Engineer: The target is D-alanyl-D-alanine dipeptidase from Porphyromonadaceae: MDVKMRAYGLVDISEVDSTIMVDLMYSRSDNFMQADVYEDFATAYLTPDFAAKIERAQQILREERGDRYSIIIYDAARPLSVQQRMWDLVKDTPSKVYVAPVSKRGGGRHNYGVAVDMSLYDKESGQPLDMGSPVDHFGIRAHINNEASLVKQGLITREAMKNRQYLFHLMDRVGLRPIRKEWWHFQERNSIREVREQNRLLDF

The starting antibody Fv, with its heavy chain (HC) and light chain (LC) each numbered sequentially, is: VH: QVQLQESGPGLVKPSQTLSLTCSFSGFPFNDIILALGWIRQPSGKGLEWLAHINVNDIKHYNPSLKSRLTISKDTSKNQVSLKITSVTAADTAVYFCARYDAQDRNFDSWGQGTLVTVSS VL: DIQMTQSTSSLSASVGDRVTITCRASQSIRSYLNWYQQKPGKAVKLLIYWASSLQSGVPSRFSGSGSGTDYTLTISSLQQEDFATYFCQQNYNGPWTFGQGTKLEIK

Structure prediction before any mutation:
Amino acid sequence: MDVKMRAYGLVDISEVDSTIMVDLMYSRSDNFMQADVYEDFATAYLTPDFAAKIERAQQILREERGDRYSIIIYDAARPLSVQQRMWDLVKDTPSKVYVAPVSKRGGGRHNYGVAVDMSLYDKESGQPLDMGSPVDHFGIRAHINNEASLVKQGLITREAMKNRQYLFHLMDRVGLRPIRKEWWHFQERNSIREVREQNRLLDF
Amino acid sequence: QVQLQESGPGLVKPSQTLSLTCSFSGFPFNDIILALGWIRQPSGKGLEWLAHINVNDIKHYNPSLKSRLTISKDTSKNQVSLKITSVTAADTAVYFCARYDAQDRNFDSWGQGTLVTVSS
Amino acid sequence: DIQMTQSTSSLSASVGDRVTITCRASQSIRSYLNWYQQKPGKAVKLLIYWASSLQSGVPSRFSGSGSGTDYTLTISSLQQEDFATYFCQQNYNGPWTFGQGTKLEIK
Repeated sequence: MDVKMRAYGLVDISEVDSTIMVDLMYSRSDNFMQADVYEDFATAYLTPDFAAKIERAQQILREERGDRYSIIIYDAARPLSVQQRMWDLVKDTPSKVYVAPVSKRGGGRHNYGVAVDMSLYDKESGQPLDMGSPVDHFGIRAHINNEASLVKQGLITREAMKNRQYLFHLMDRVGLRPIRKEWWHFQERNSIREVREQNRLLDF
Repeated sequence: QVQLQESGPGLVKPSQTLSLTCSFSGFPFNDIILALGWIRQPSGKGLEWLAHINVNDIKHYNPSLKSRLTISKDTSKNQVSLKITSVTAADTAVYFCARYDAQDRNFDSWGQGTLVTVSS
Repeated sequence: DIQMTQSTSSLSASVGDRVTITCRASQSIRSYLNWYQQKPGKAVKLLIYWASSLQSGVPSRFSGSGSGTDYTLTISSLQQEDFATYFCQQNYNGPWTFGQGTKLEIK
């Protein structure tokens, strides 16, 4: 898989900045699908331009918060073969709404190496910052742009709201935004049509 | 109204195969995030996870016991079963059926347990 | 395998007391820690998941905290129905493992 990622022009984020932490959640069986869909692959790849944005975000984080904190990446470039395995696991279940079906143009931005699932990690506490939910919590606690309401309802803490606000501000400064239902997913503001025109589909 | 009910033989002789059945109701077992499985408790001791199985027949076993364990399901009967081969006195325990939630990573519903004694 | 240790096997307390029960993991489990309550002859009950999230239907006097390797369950004002055995359980990495339990007894 590494050979194919590089042949498609992608870069290993750990080679771009070795201080960025990587823990691919779909390379383990303890995810919501209860399956390892990457089969002995645990390296985060991105397009060079997208990786540079992540590197810049890590540099800003270090300047503002010191070496105590780091970006941690949970998913990145996702080949179509992996997308198809995820779809095949969920397609006949209610959880199919969390996985895009595979078309000949892929399922989404991950299949072009221009999306990342991530959080901020606190090296002193030995865990990610409290963001109000774990990654892949698909309920209302994971939705963005209503954090004050979630705090008022007691569903997330004020600390989690502040941590999300910082994370979104950090990523905005490098041109990346979260999506409505997933605080952890970051992508560019371009359209999916632009993504497909400007990037190579990871059709392996 | 999730309900899980264990049934088992009560008494099993050493070297035999222990068979357990969990009958479940009150929820649809059709989501990949759910699994059903087995946790046991020897008398006066802690809890030990054994195995669980999801809707797509994905199975997870405790590695220390994997060679003796078989988990299966029969969706037409709303049942999950566990077999433990070559039992010894160390397999005497209360056996619980439990529902695993893979999204939140917990056992959110348990049966009342069934005692199985391994004695000659 | 990740070992879960509850250093106190038995704890005596009175109704109205604030009680804490501790749990230590042999390595960081990144807050993937659950608390369960067991009473004789009853189904085991999930209280807390993800270290601090309260399960639906569980009274607000129960709370969880901790990070890394060290976790606590707190009962802010002990009630008669809270006398039970309490288990922690890690769900960070398989096999899923439990602490040996802390029995909370009436003083």

Analyst: All structures and binding effects here are computed estimates, with no experimental test behind them.

Engineer: What do HC alanine 102 to asparagine and HC glutamine 103 to tyrosine together do to complex formation?

Analyst: Complex formation is predicted to be strongly disfavoured. In CDR-H3, HC Ala102 rests against target Phe32 and Gln34, while HC Gln103 only grazes target Asp136, His137 and Phe138. The variant has no reliable modelled pose. Larger side chains may crowd this loop, but the pair cannot show which mutation is responsible.

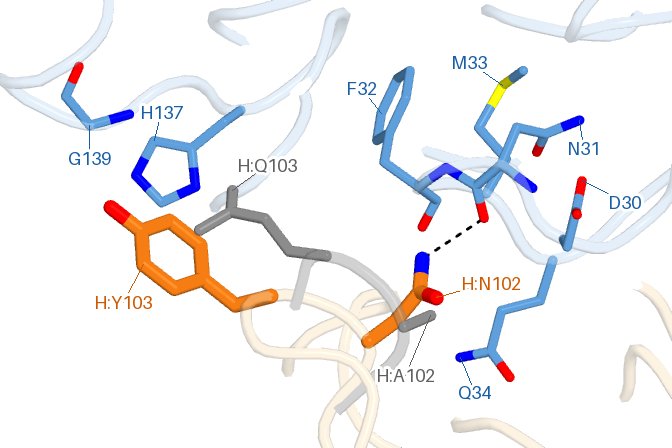
HC alanine 102 to asparagine and glutamine 103 to tyrosine near target Phe32, Gln34 and His137, with old side chains gray, new ones orange and target residues blue. These views use one predicted model apiece and draw its polar contacts as dashes; some don't hold up in repeat predictions, and the text doesn't count them.

Engineer: Is the HC glutamine 103 to aspartate variant expected to bind less well than the parent sequence?

Analyst: Yes, it is predicted to bind much less well. Although the glutamine makes only marginal contact, the aspartate variant cannot be placed on the target with confidence. A negative charge near target Asp136 could be repelled, though that is only an inference.

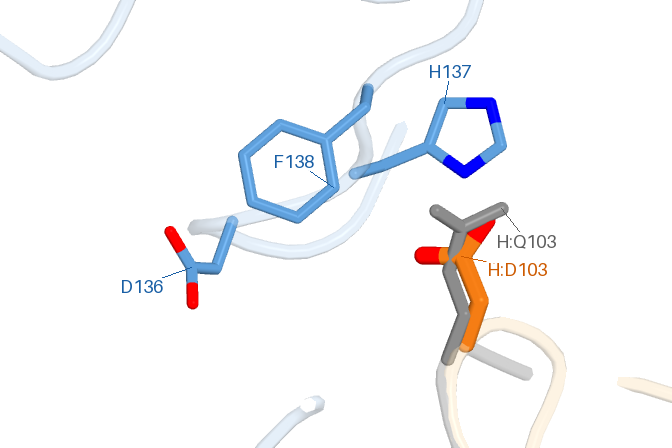
HC glutamine 103 to aspartate beside target Asp136, His137 and Phe138.

Engineer: HC tyrosine 100 to histidine: keep or toss, binding-wise?

Analyst: Toss; predicted binding worsens sharply. This CDR-H3 tyrosine lies against target Gln34, and with histidine no dependable pose emerges. The smaller, more polar ring may support that contact, or the shape of its own loop, less well.

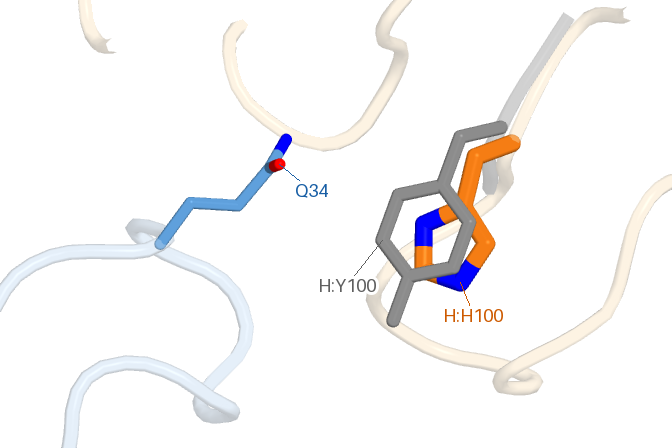
HC tyrosine 100 to histidine beside target Gln34.

Engineer: Is LC tyrosine 92 to methionine an improvement over the parent sequence?

Analyst: No, it is predicted to be on par. Either side chain at this CDR-L3 position just brushes target Asp30, suggesting that the ring contributes little. HC His60 gains a hydrogen bond to target Ser29 without evident benefit, and the parent sequence stays unchanged.

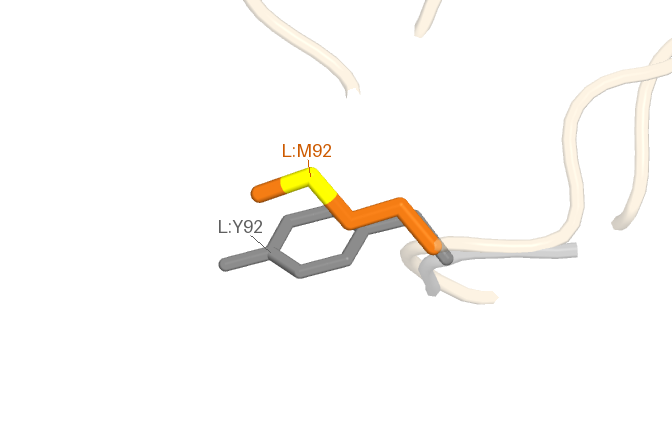
LC tyrosine 92 to methionine, with no target residue close enough to draw.

Engineer: Does HC isoleucine 32 to valine retain, exceed or fall short of the parent sequence's predicted binding?

Analyst: It is predicted to exceed it. In CDR-H1, isoleucine contacts target Met33 and Leu89, and its backbone hydrogen-bonds to target Gln34. Valine gives up the Leu89 contact and keeps the rest. The contacts do not explain the gain, though a smaller branched side chain may fit more easily. HC Val32 joins the parent sequence.

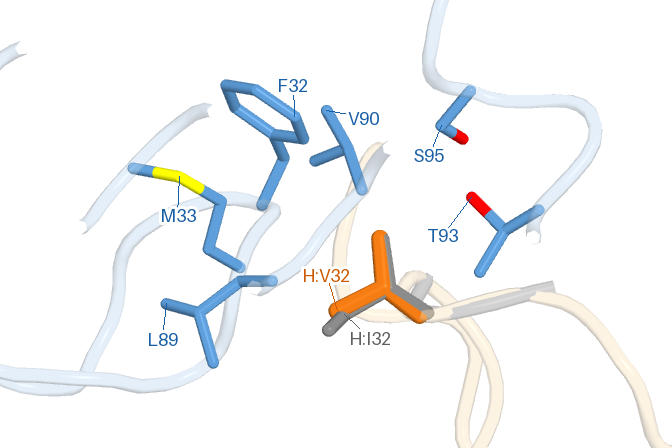
HC isoleucine 32 to valine among target Phe32, Met33, Leu89 and Val90.

Engineer: Weaker or stronger, as modelled: the binder with LC tryptophan 50 to methionine and LC glycine 94 to tyrosine?

Analyst: Stronger, by prediction. LC Trp50 in CDR-L2 covers target Gly132, Ser133 and Pro134, whereas methionine makes no lasting contact here. In CDR-L3, LC Tyr94 reaches target Ser29 and Asp30, where glycine had no steady partner. HC Val32 also picks up target Phe32, and LC Ser53 loses a hydrogen bond to target Arg141. Neither mutation can be credited alone, and both are carried forward.

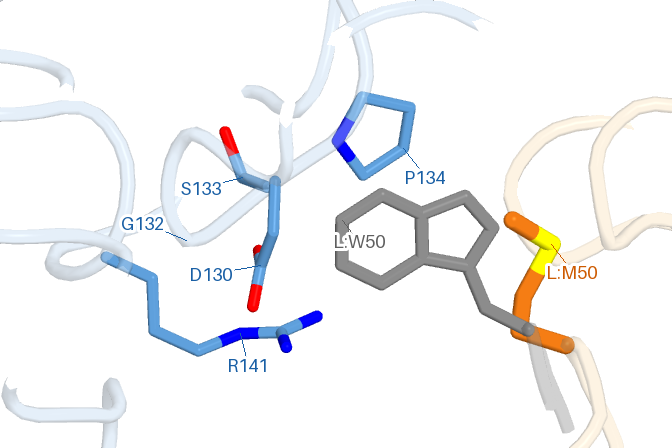
LC tryptophan 50 to methionine near target Gly132, Ser133, Pro134 and Arg141.

Engineer: Predict the effect of LC asparagine 93 to arginine on complex formation.

Analyst: Complex formation is predicted to be favoured. The CDR-L3 asparagine hydrogen-bonds to target Arg28. Arginine instead lies against that residue and forms salt bridges with target Asp23 and Asp30, which plausibly outweigh the nearby like charge. Elsewhere, LC Met50 meets target Pro134, LC Ser31 gains a backbone hydrogen bond to target Gln127, and LC Tyr92 loses one to target Arg28. LC Arg93 enters the parent sequence.

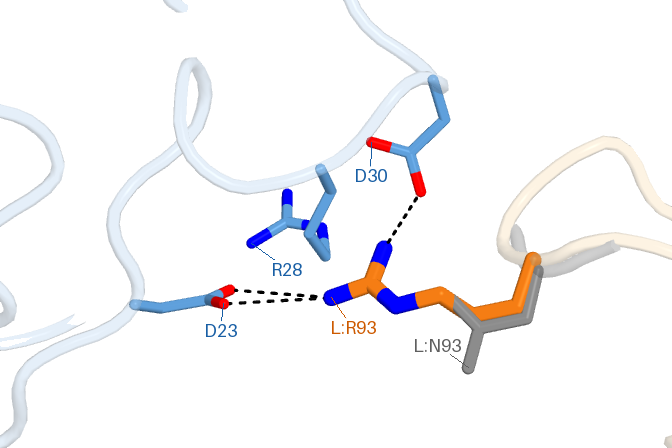
LC asparagine 93 to arginine with target Asp23, Arg28 and Asp30.

Engineer: Is the variant with HC glutamine 103 to tyrosine on its own expected to bind less well than this parent sequence?

Analyst: Yes, it is expected to bind far less well. Glutamine skims target Asp136 and Phe138, and the tyrosine variant yields no trustworthy pose. Tyrosine is therefore costly even with HC Ala102 intact. Since aspartate also fares badly, neither bulk nor charge alone accounts for this position; glutamine may help the loop hold its shape.

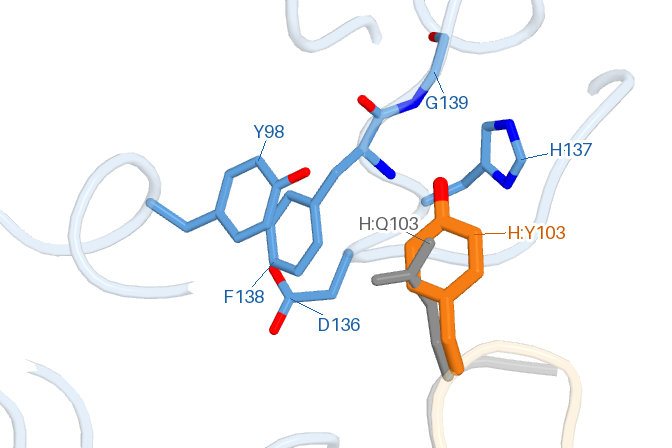
HC glutamine 103 to tyrosine, overlaid on the parent sequence's pose, near target Asp136, His137 and Phe138.

Engineer: Keep or toss HC valine 32 to arginine?

Analyst: Toss; binding is predicted to be far worse. Valine nestles against target Phe32 and Met33, and the arginine variant's placement is uncertain. A long, charged side chain probably suits this hydrophobic spot poorly, consistent with valine outperforming the larger isoleucine.

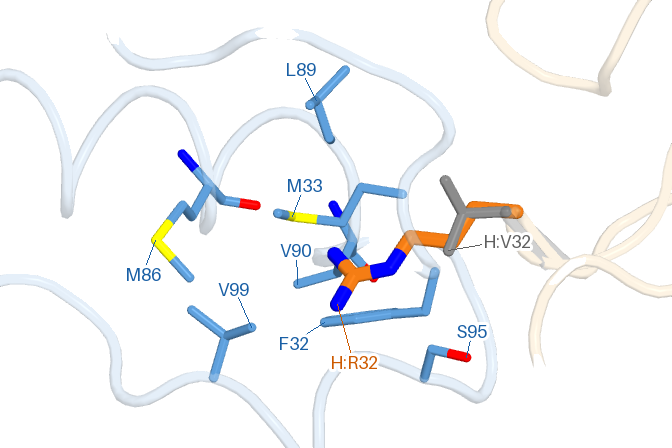
HC valine 32 to arginine, overlaid on the parent sequence's pose, among target Phe32, Met33, Met86 and Leu89.

Engineer: Does LC arginine 30 to phenylalanine improve on the parent sequence?

Analyst: No, it is a predicted step backward. This CDR-L1 arginine forms a salt bridge with target Asp23 and lies along target Gln127 and Pro128. Phenylalanine extends that packing to target Tyr121 and Gly126 but cannot pair with the acid. LC Ser28 also loses its hold on target Gly126, and LC Ser31 its backbone hydrogen bond to target Gln127. The extra packing apparently cannot repay the lost polar contacts.

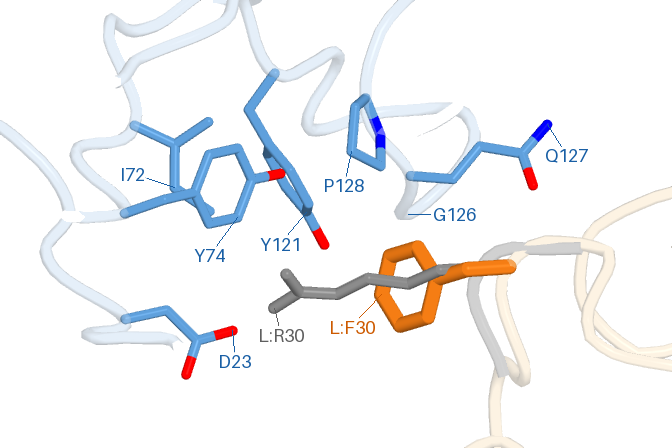
LC arginine 30 to phenylalanine near target Asp23, Tyr121, Gly126, Gln127 and Pro128.

Engineer: With HC alanine 102 to methionine and HC glutamine 103 to valine, does predicted binding match, exceed or fall short of the parent sequence's?

Analyst: It falls far short in the prediction. HC Met102 adds target Asp30 and Asn31 to alanine's contacts, while HC Val103 only grazes target His137 and Phe138. HC His60 gains a hydrogen bond to the backbone of target Gln34, but HC Leu34 loses its backbone bond to that residue. HC Val32 also stops packing against target Met33, as does HC Asn56 against target Leu89. The pair may unseat the neighbouring loops, though each mutation's share is unknown.

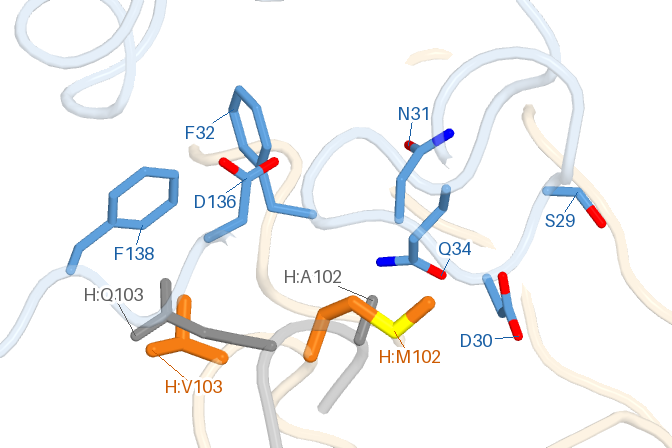
HC alanine 102 to methionine and glutamine 103 to valine near target Asp30, Asn31, Phe32, Gln34 and Phe138.

Engineer: Weaker or stronger with LC tyrosine 94 to arginine?

Analyst: Neither, as modelled. Tyrosine's packing against target Asp30 gives way to hydrogen bonds with the side chain and backbone of target Ser29. HC Arg105 loses its salt bridge to target Asp30 but also its closeness to the positive target Arg28, and LC Met50 leaves target Pro134. These changes seem to cancel, and the parent sequence keeps tyrosine.

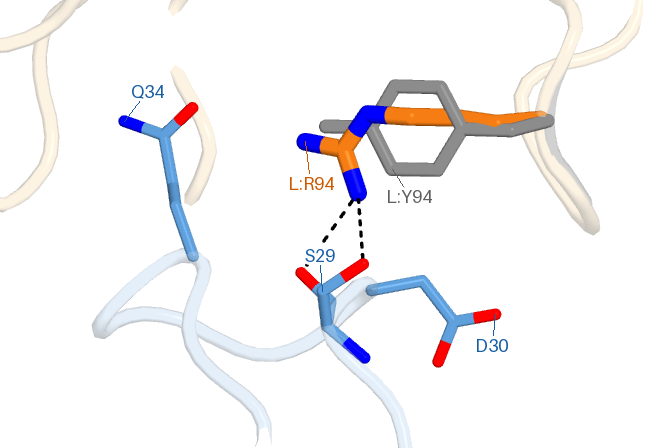
LC tyrosine 94 to arginine beside target Ser29, Asp30 and Gln34.

Engineer: How does HC arginine 105 to glutamine affect complex formation?

Analyst: It is predicted to be heavily disfavoured. This CDR-H3 arginine grips target Asp30 through packing, a salt bridge and a hydrogen bond to its backbone. The shorter, neutral glutamine hardly reaches it. Packing against target Gly126 and Pro134 also loosens, although HC His60 gains a hydrogen bond to target Gln34. Since the previous variant loses the salt bridge at no net cost, arginine's reach probably matters as well as its charge.

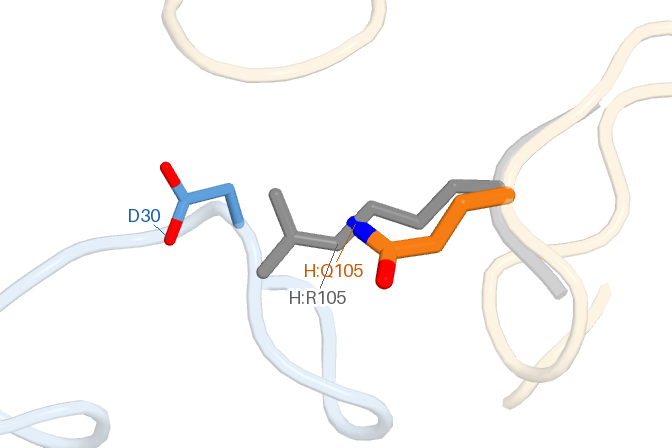
HC arginine 105 to glutamine beside target Asp30.

Engineer: Is the variant with LC serine 31 to histidine and LC tyrosine 32 to tryptophan expected to bind less well than the parent sequence?

Analyst: No, its predicted binding is comparable. In CDR-L1, histidine keeps a side-chain hydrogen bond to target Gln127 and trades serine's backbone bond for packing. Tryptophan settles against target Pro134, which tyrosine only brushes. The added bulk brings no clear benefit, so neither mutation is adopted.

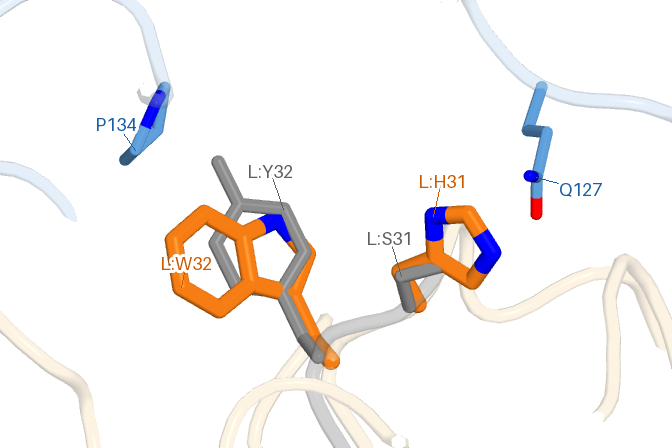
LC serine 31 to histidine and tyrosine 32 to tryptophan with target Gln127 and Pro134.

Engineer: LC arginine 93 to glycine: keep or toss?

Analyst: Toss; predicted binding worsens. Glycine forfeits the salt bridges to target Asp23 and Asp30 and the packing against target Arg28, leaving faint contact with Asp30. LC Met50 slips off target Pro134, while HC His60 gains a hydrogen bond to target Gln34. Arginine outperforms both glycine and asparagine, which suggests that reaching those acids is what counts.

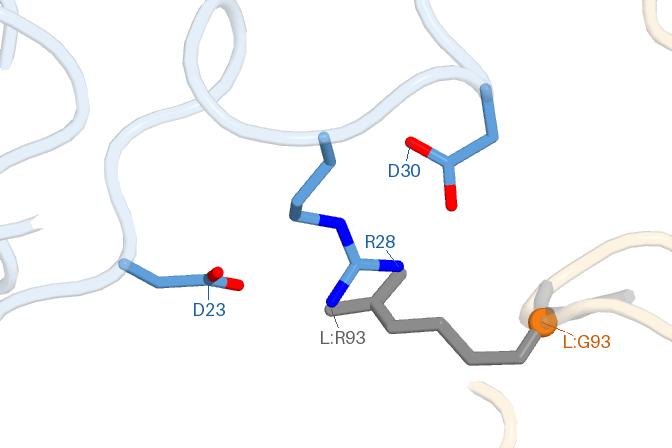
LC arginine 93 to glycine with target Asp23, Arg28 and Asp30.

Engineer: Which variant is best overall?

Analyst: The one combining HC isoleucine 32 to valine with LC tryptophan 50 to methionine, asparagine 93 to arginine and glycine 94 to tyrosine. It is predicted to bind far better than the start, with a confidently modelled interface: VH: QVQLQESGPGLVKPSQTLSLTCSFSGFPFNDVILALGWIRQPSGKGLEWLAHINVNDIKHYNPSLKSRLTISKDTSKNQVSLKITSVTAADTAVYFCARYDAQDRNFDSWGQGTLVTVSS VL: DIQMTQSTSSLSASVGDRVTITCRASQSIRSYLNWYQQKPGKAVKLLIYMASSLQSGVPSRFSGSGSGTDYTLTISSLQQEDFATYFCQQNYRYPWTFGQGTKLEIK

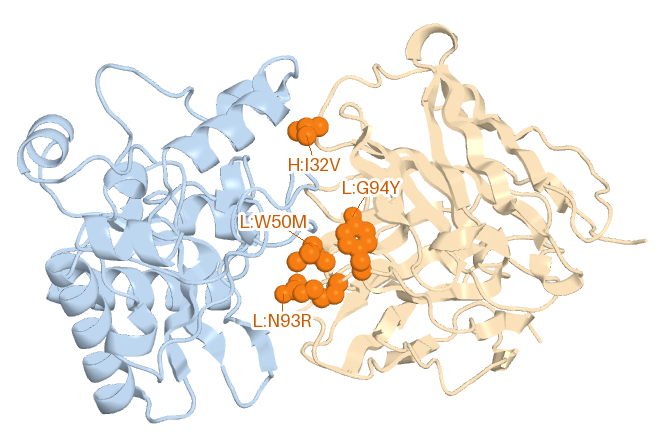
The whole final complex, with the target pale blue, the binder pale orange and side chains that differ from the start as orange spheres.

Engineer: What does this target want from a binder?

Analyst: The predictions favour long, positive side chains facing target Asp23 and Asp30, supplied by LC Arg30, LC Arg93 and HC Arg105. Around target Phe32, Met33 and Gln34, they favour compact nonpolar residues, HC Val32 and probably HC Ala102, alongside backbone hydrogen bonds from CDR-H1. They also favour retaining HC Tyr100 and HC Gln103, despite their modest contacts. LC Met50 and Tyr94 help as a pair, and LC positions 31, 32, 92 and 94 tolerate the alternatives tried. The predictions argue against replacing the arginines with neutral residues, putting a long charged side chain at HC position 32, or gaining packing at the expense of salt bridges and neighbouring loops' contacts.